# Side-chain replacements in a nanobody against a Cerasicoccus CRM domain

The site on this CRM domain-containing protein from Cerasicoccus poses a mixed chemical problem. Leucine, methionine and tyrosine lie among glutamines and charged side chains, so a binder must cover nonpolar surface while accommodating polar neighbors. All structures and binding effects described here are computed, not measured.

Target sequence: MLTSAEKKKLRGMAQRLPNHAHVGKLGLTDSLVAELELMLKRQQLVKVKFIVDRDAMKAVISDIEQRTTCECVGHVGKTAAFYRAKPKTEAEAK

Starting nanobody: QVQLVESGGGLVQVGGSLRLSCVVSGSIFGLATVGWYRQAPGKRREMVADIDILDSTTYAGSVKGRFTISRDNAKKTSYLQMNNVKPEDTGVYYCRLEGPHDYWGQGTQVTVSS

Predicted complex (target, then binder):
Amino acid sequence: MLTSAEKKKLRGMAQRLPNHAHVGKLGLTDSLVAELELMLKRQQLVKVKFIVDRDAMKAVISDIEQRTTCECVGHVGKTAAFYRAKPKTEAEAK
Amino acid sequence: QVQLVESGGGLVQVGGSLRLSCVVSGSIFGLATVGWYRQAPGKRREMVADIDILDSTTYAGSVKGRFTISRDNAKKTSYLQMNNVKPEDTGVYYCRLEGPHDYWGQGTQVTVSS
């Protein structure tokens, strides 16, 4: 799992990122999960904008972490950043 | 527009050392995984090393202990230090920037001679 120092570094990086995905009133749909999965395979840090209330946002954050095996490194207002480590395999090219 | 330019290739004797550089322009360099790949004639391009946004490194088994990848975010440059080179290290070396888009350089030739 990420250390506190690593999370702080990732939060700093996330401030300069655009929103890569949005969660609206339909919540975390299967198609949005598939989209997040593809983005996390291509980049280790993804920023998500939430167009829902704060209680719903907290639930969706947890759901994203579980379904895509990633870690929320923090949130500001209704945006959150998610990190997933690159799989460590010898000689694998992706 | 993002451009990657490799340099530092050339002729090196078996057991020698060589350092490759990859300079990146027009991107947010520190937000992507930088990789080095190589291709020998008649073979597929293979991963040699990469370094992620937290500076965690991964190496192909064939180069582990001999090659070192690093990066300097201020210079937007990645380095591949090649030590104790072997004939099988001969090939064209490419840098790759992995992110929302996948970018490759044009490559630099490394030739290991005895």

Numbering is sequential along each chain rather than by an antibody scheme. Initially, the nanobody's CDR1 loop meets target Met13, Leu17 and Gln44; CDR2 meets Leu10, Gln44, Tyr83, Lys86 and Lys88; and CDR3 meets Gln43 and Lys86. Each round alters the best design so far and is compared with it.

## Round 1: Ser56 to Arg

Replacing Ser56 with Arg in CDR2 is predicted to boost binding. Serine hydrogen-bonds to target Lys88, whereas arginine forms a salt bridge with target Glu6 and a hydrogen bond to Tyr83. These appear to outweigh lost contacts from binder Asp50 to target Lys86 and binder Pro100 to target Gln43. Arg56 is carried forward.

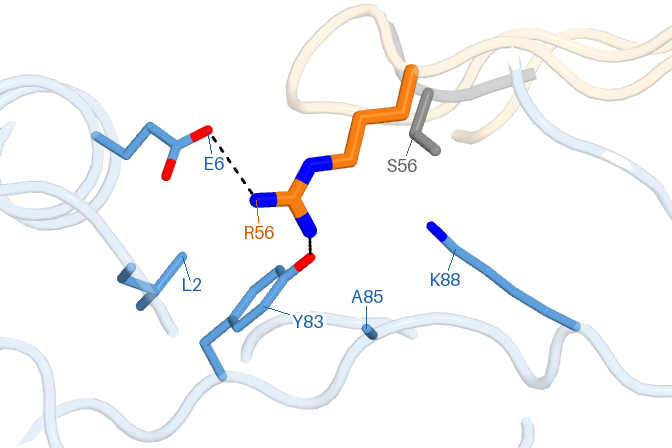
Ser56 to Arg near Glu6, Tyr83 and Lys88, with the old side chain gray, the new one orange and target residues blue. The close-ups each come from a single predicted structure, whose polar contacts are dashed; the text counts only contacts that most of the models share.

## Round 2: Gly99 to Arg

Gly99 to Arg in CDR3 sharply diminishes predicted binding. Glycine only grazes target Arg42, and the variant yields no reliable bound structure. Crowding and repulsion near that arginine are possible causes. Gly99 stays.

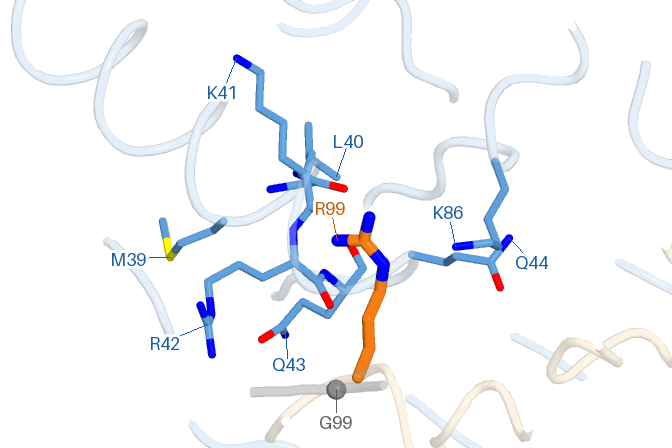
Gly99 to Arg, overlaid on the earlier design's pose, near target Arg42, Gln43 and Gln44.

## Round 3: Gly99 to Asp

Gly99 to Asp is predicted to diminish binding. Aspartate merely brushes target Arg42 and Gln43, forming no salt bridge. It may pay to shed water without gaining a partner, and it is dropped.

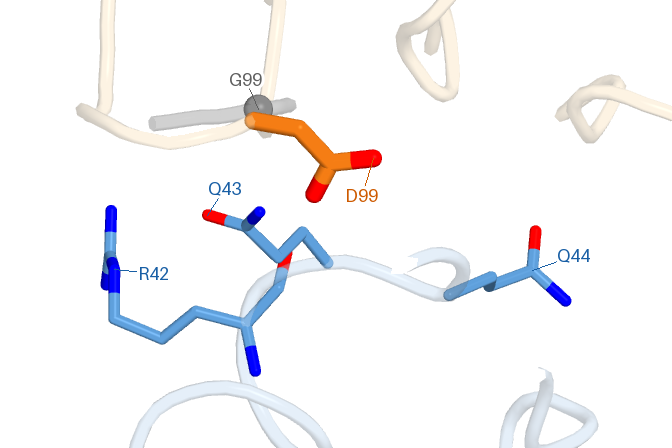
Gly99 to Asp beside target Arg42, Gln43 and Gln44.

## Round 4: Leu31 to Tyr, Gly99 to His, Pro100 to Ala

Together, Leu31 to Tyr, Gly99 to His and Pro100 to Ala are predicted to boost binding greatly. In CDR1, tyrosine keeps leucine's contact with target Met13 and Leu17 and adds a hydrogen bond to the Met13 backbone.

In CDR3, His99 rests against target Gln43 and makes a backbone hydrogen bond to Arg42, while Ala100 keeps proline's bond to that residue. Binder Asp102 gains a salt bridge with target Arg42. All three replacements are kept, though their contributions cannot be separated.

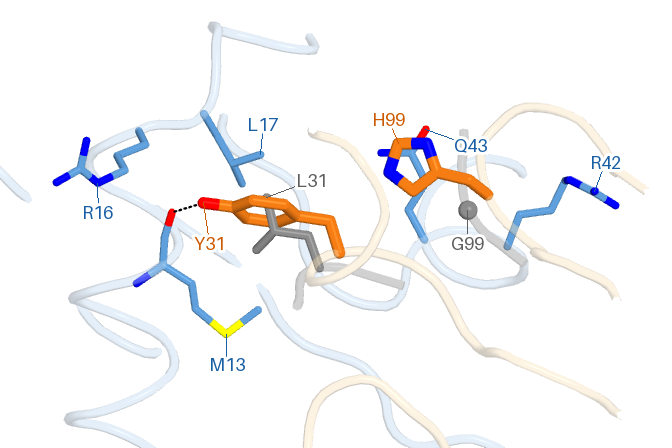
Leu31 to Tyr and Gly99 to His with target Met13, Leu17, Arg42 and Gln43.

## Round 5: Thr33 to Tyr

With Thr33 to Tyr in CDR1, predicted binding diminishes. Both residues contact target Lys86, but tyrosine loses the hydrogen bond to Gln44. CDR3 contacts shift, and binder Arg96 comes close to the like-charged target Lys86, suggesting that the ring fits poorly. Thr33 remains.

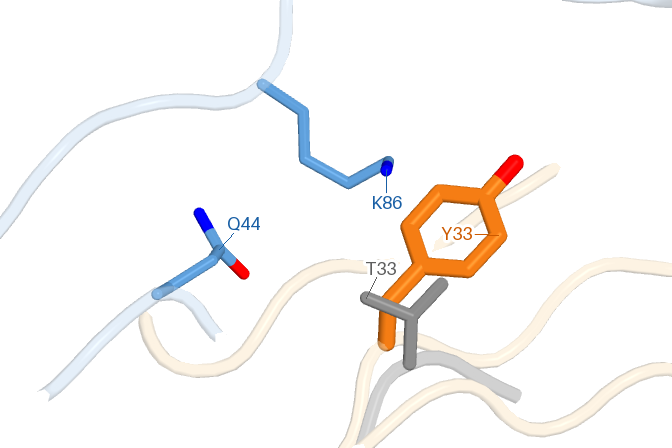
Thr33 to Tyr with target Gln44 and Lys86.

## Round 6: Thr33 to Ile, Glu98 to Gln

Thr33 to Ile with Glu98 to Gln is predicted to boost binding. Isoleucine, branched like threonine, trades the hydrogen bond for nonpolar contact with target Gln44 and still meets Lys86. Gln98 in CDR3 gives up glutamate's salt bridge to target Lys86, which instead pairs with binder Asp50 and hydrogen-bonds to binder Thr58.

Target Arg42 loses its bonds to binder His99 and Asp102 but links to binder Ala100 backbone to backbone. The gain may reflect this reorganization, and both replacements enter the best design so far.

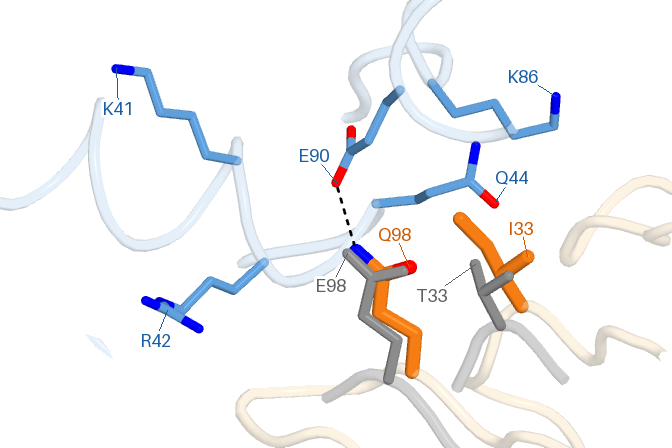
Thr33 to Ile and Glu98 to Gln near target Arg42, Gln44, Lys86 and Glu90.

## Round 7: Leu54 to Lys, Gln98 to Glu

Pairing Leu54 to Lys with Gln98 to Glu is predicted to diminish binding severely, and no dependable complex emerges. Leu54 in CDR2 lies against target Glu6, Leu10 and Tyr83. Since earlier designs accommodate Glu98, a charge in this partly nonpolar patch is the likelier cause. Neither is adopted.

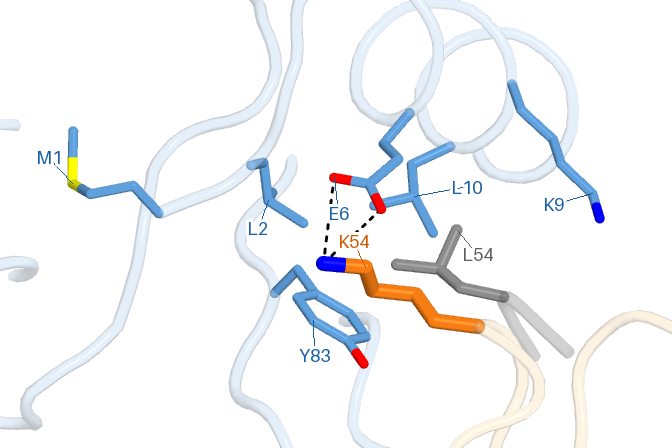
Leu54 to Lys near target Glu6, Lys9, Leu10 and Tyr83.

## Round 8: Gly30 to Ser, Leu54 to Tyr

Predicted binding diminishes steeply with Gly30 to Ser and Leu54 to Tyr, and the binder's placement becomes uncertain. Tyrosine may be too bulky for leucine's niche, or serine may distort CDR1 where glycine skims target Met13. Both are discarded.

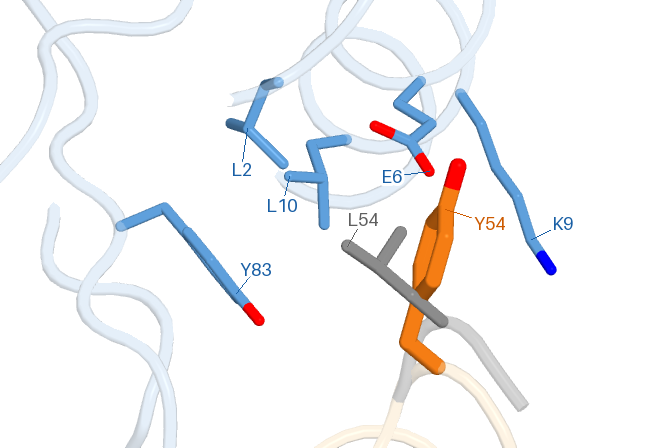
Leu54 to Tyr near target Glu6, Leu10 and Tyr83.

## Round 9: Leu54 to Gln, Ala100 to Gly, Asp102 to Tyr

Leu54 to Gln, Ala100 to Gly and Asp102 to Tyr are jointly predicted to diminish binding greatly. Glutamine still meets target Leu10 and Tyr83 but leaves Glu6. Gly100 shifts its backbone bond from target Arg42 to Gln43, and Tyr102 only grazes Arg42.

Binder Gln98 gains bonds to the backbone of target Lys41 and Arg42, while binder Tyr31 loses its bond to target Met13. A polar amide on nonpolar surface and a looser CDR3 could both contribute. None is kept.

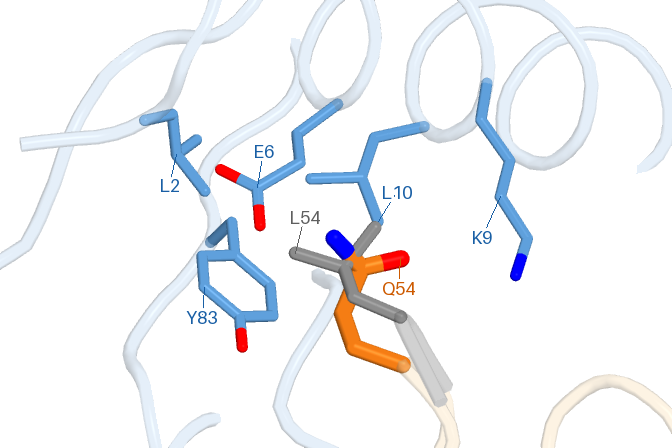
Leu54 to Gln near target Glu6, Leu10 and Tyr83.

## Round 10: Tyr31 to Trp, Arg96 to Gln

Tyr31 to Trp plus Arg96 to Gln diminishes predicted binding. Tryptophan preserves tyrosine's contacts and also reaches target Arg16, and neither residue at binder position 96 consistently meets the target. Binder Thr58 loses its bond to target Lys86, but the local contacts do not explain the decline. The pair is dropped.

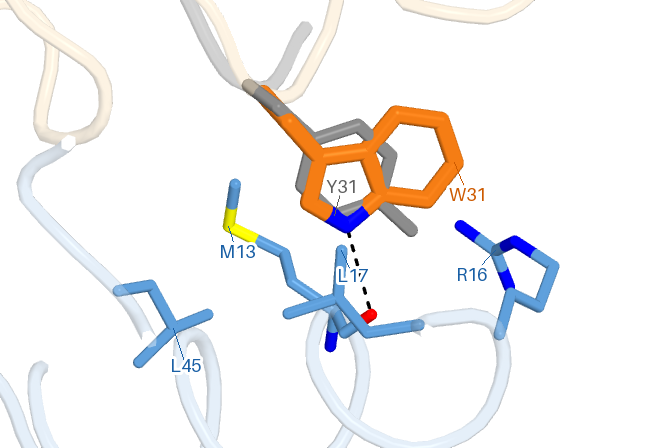
Tyr31 to Trp with target Met13, Arg16 and Leu17.

## Round 11: Gly30 to Ser, Tyr31 to Pro, Ile33 to Phe

Combining Gly30 to Ser, Tyr31 to Pro and Ile33 to Phe is predicted to diminish binding heavily. Ser30 makes no lasting contact, Pro31 loses target Leu17 and the Met13 hydrogen bond, and Phe33 loses Gln44. Binder Asp50 and Thr58 also release target Lys86, suggesting that the disturbance spreads into CDR2. None is retained.

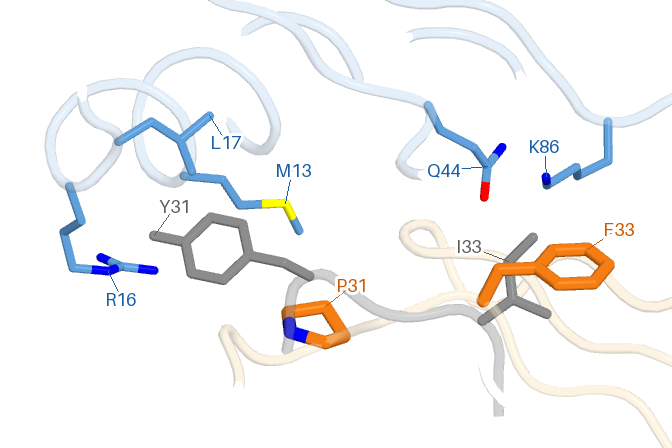
Tyr31 to Pro and Ile33 to Phe with target Met13, Leu17, Gln44 and Lys86.

## Round 12: Tyr31 to Leu, Arg56 to Ser, Ala100 to Pro

Tyr31 to Leu, Arg56 to Ser and Ala100 to Pro, all returns to starting residues, greatly diminish predicted binding. Leucine covers target Met13 and Leu17 without the hydrogen bond, and serine forfeits Glu6 and Tyr83. Proline still bonds to target Arg42. The loss agrees with the earlier gains, and the reversions are dropped.

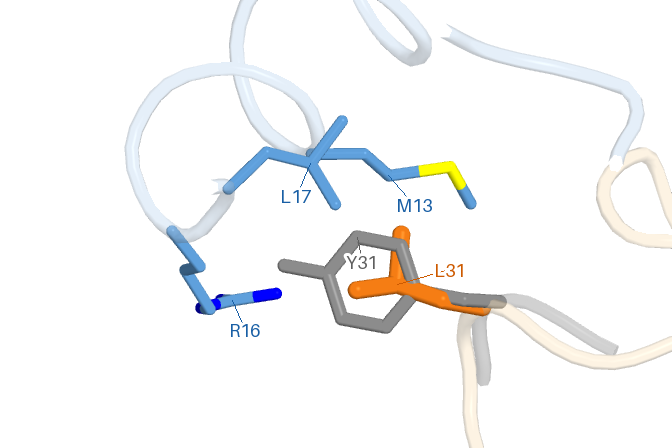
Tyr31 to Leu with target Met13, Arg16 and Leu17.

## Round 13: Ile53 to Leu, Thr58 to Gln

In CDR2, Ile53 to Leu with Thr58 to Gln is predicted to diminish binding. Leucine keeps target Lys9, Met13 and Gln44 but loses Leu10, Tyr83 and the backbone bond to Gln44, so branching may matter here. Gln58 leaves target Lys86 for Glu92 and the Thr89 backbone. Neither is kept.

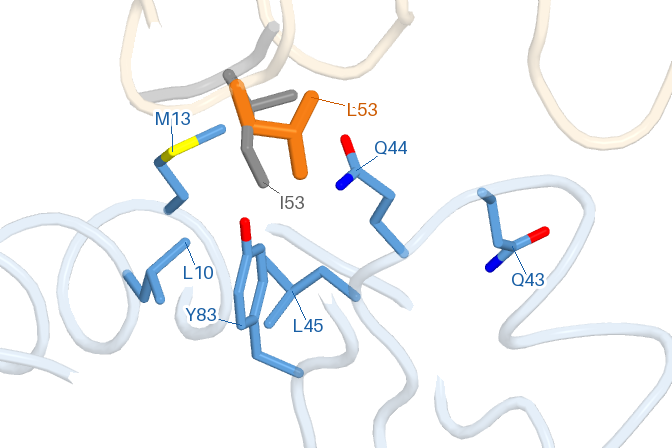
Ile53 to Leu near target Leu10, Met13, Gln44 and Tyr83.

## Round 14: Tyr31 to Asp

Tyr31 to Asp alone is predicted to diminish binding. Aspartate forms a salt bridge with target Arg16 but abandons Met13 and Leu17, and CDR3 loses contacts with target Arg42 and Gln43. An ion pair apparently cannot replace the ring's coverage, so Tyr31 stays.

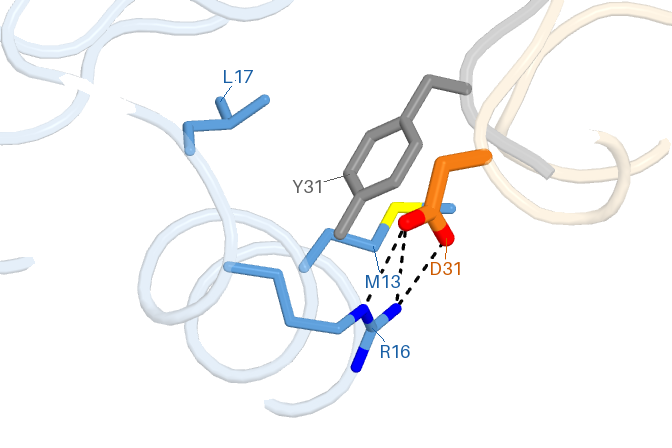
Tyr31 to Asp with target Met13, Arg16 and Leu17.

## Round 15: Thr58 to Ser

Thr58 to Ser leaves predicted binding essentially unchanged. Serine keeps the hydrogen bond to target Lys86 and adds one to Glu92, suggesting that threonine's methyl group is dispensable. Thr58 is retained.

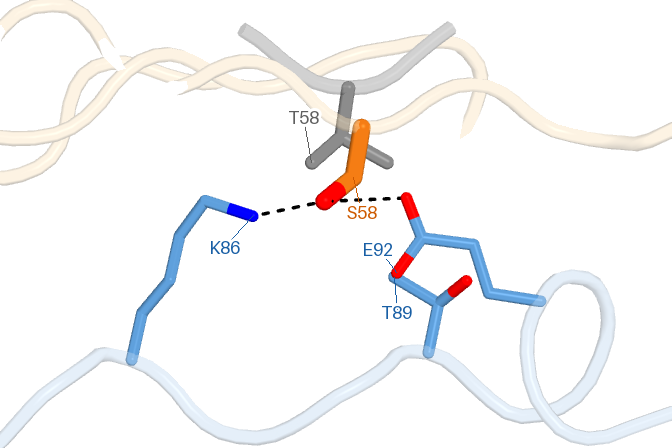
Thr58 to Ser with target Lys86, Thr89 and Glu92.

## Round 16: Tyr31 to Ala, Leu54 to Asn, His99 to Leu

Tyr31 to Ala, Leu54 to Asn and His99 to Leu are together predicted to diminish binding drastically, leaving no credible bound arrangement. They remove side chains that cover target Met13, Leu10 and Gln43, respectively, so no single cause stands out. All are discarded.

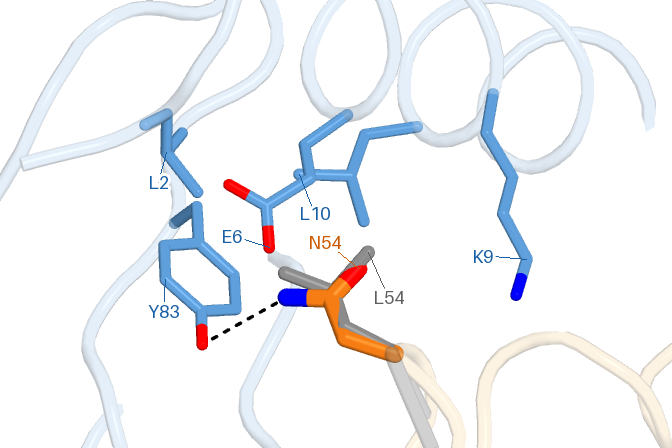
Leu54 to Asn near target Glu6, Leu10 and Tyr83.

## Round 17: Arg96 to Glu

Arg96 to Glu in CDR3 makes little difference to predicted binding. Neither side chain engages the target consistently, which probably explains why charge reversal is tolerated. Arg96 stays.

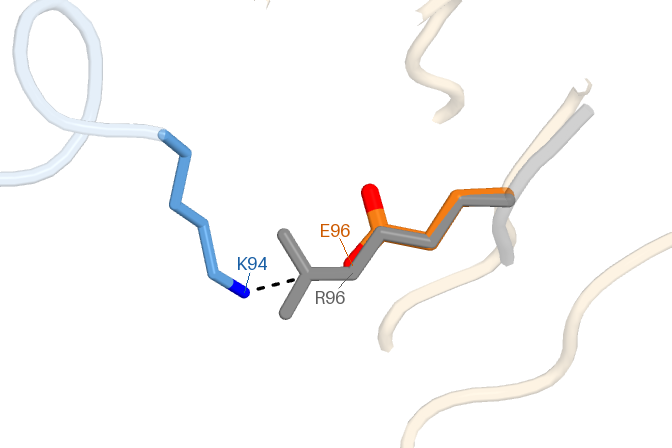
Arg96 to Glu with target Lys94.

## Round 18: Asp52 to Tyr, Asp102 to Tyr

Asp52 to Tyr with Asp102 to Tyr is predicted to diminish binding. In CDR2, Tyr52 lies against target Gln44 and Lys86 but loses aspartate's hydrogen bond to Gln44, while Tyr102 gains contact with Arg42. Binder Ile33, Asp50 and Thr58 all lose target Lys86, possibly because the ring intrudes. Neither is adopted.

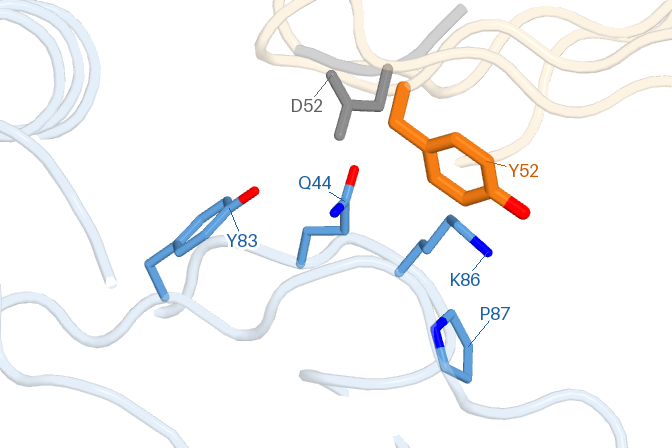
Asp52 to Tyr near target Gln44, Tyr83 and Lys86.

## The resulting design

The best design overall comes from round 6 and carries Tyr31, Ile33, Arg56, Gln98, His99 and Ala100. Its interface is confidently modelled, and it is predicted to bind far better than the starting nanobody.

Final sequence: QVQLVESGGGLVQVGGSLRLSCVVSGSIFGYAIVGWYRQAPGKRREMVADIDILDRTTYAGSVKGRFTISRDNAKKTSYLQMNNVKPEDTGVYYCRLQHAHDYWGQGTQVTVSS

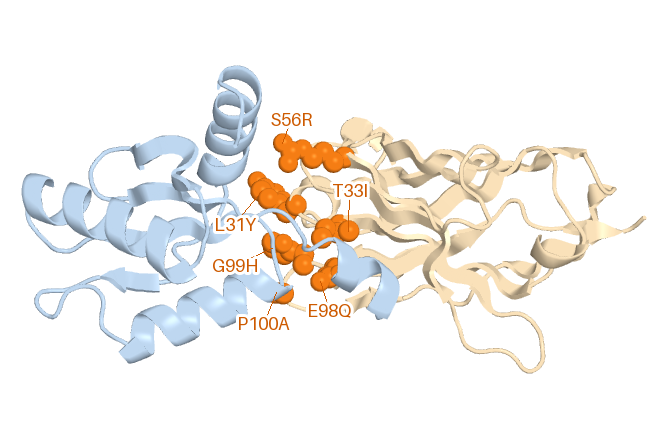
The final complex, with the target pale blue, the binder pale orange and side chains that differ from the start as orange spheres.

## What the target wants from a binder

The predictions favor branched aliphatic side chains at binder positions 53 and 54, with Ile53 and Leu54 covering target Leu10 and Tyr83. Every variant lacking Leu54 fares far worse in the predictions, although each carries other replacements. At position 31 they favor tyrosine, which covers target Met13 and Leu17 and hydrogen-bonds to the Met13 backbone.

Around this core, they favor complementary charges: binder Arg56 with target Glu6, Asp55 with Lys9, and Asp50 with Lys86. Target Gln44 and Lys86 appear to suit compact binder residues, namely Ile33, a hydrogen-bonding Asp52 and a small hydroxyl side chain at 58. In CDR3, His99 meets target Gln43 and the Ala100 backbone meets Arg42, while position 96 tolerates either charge.

The predictions argue against aspartate at binder position 31, either charge at 99 and an aromatic ring at 33. Less certainly, they also disfavor polar or bulky residues at 54 and a ring at 52.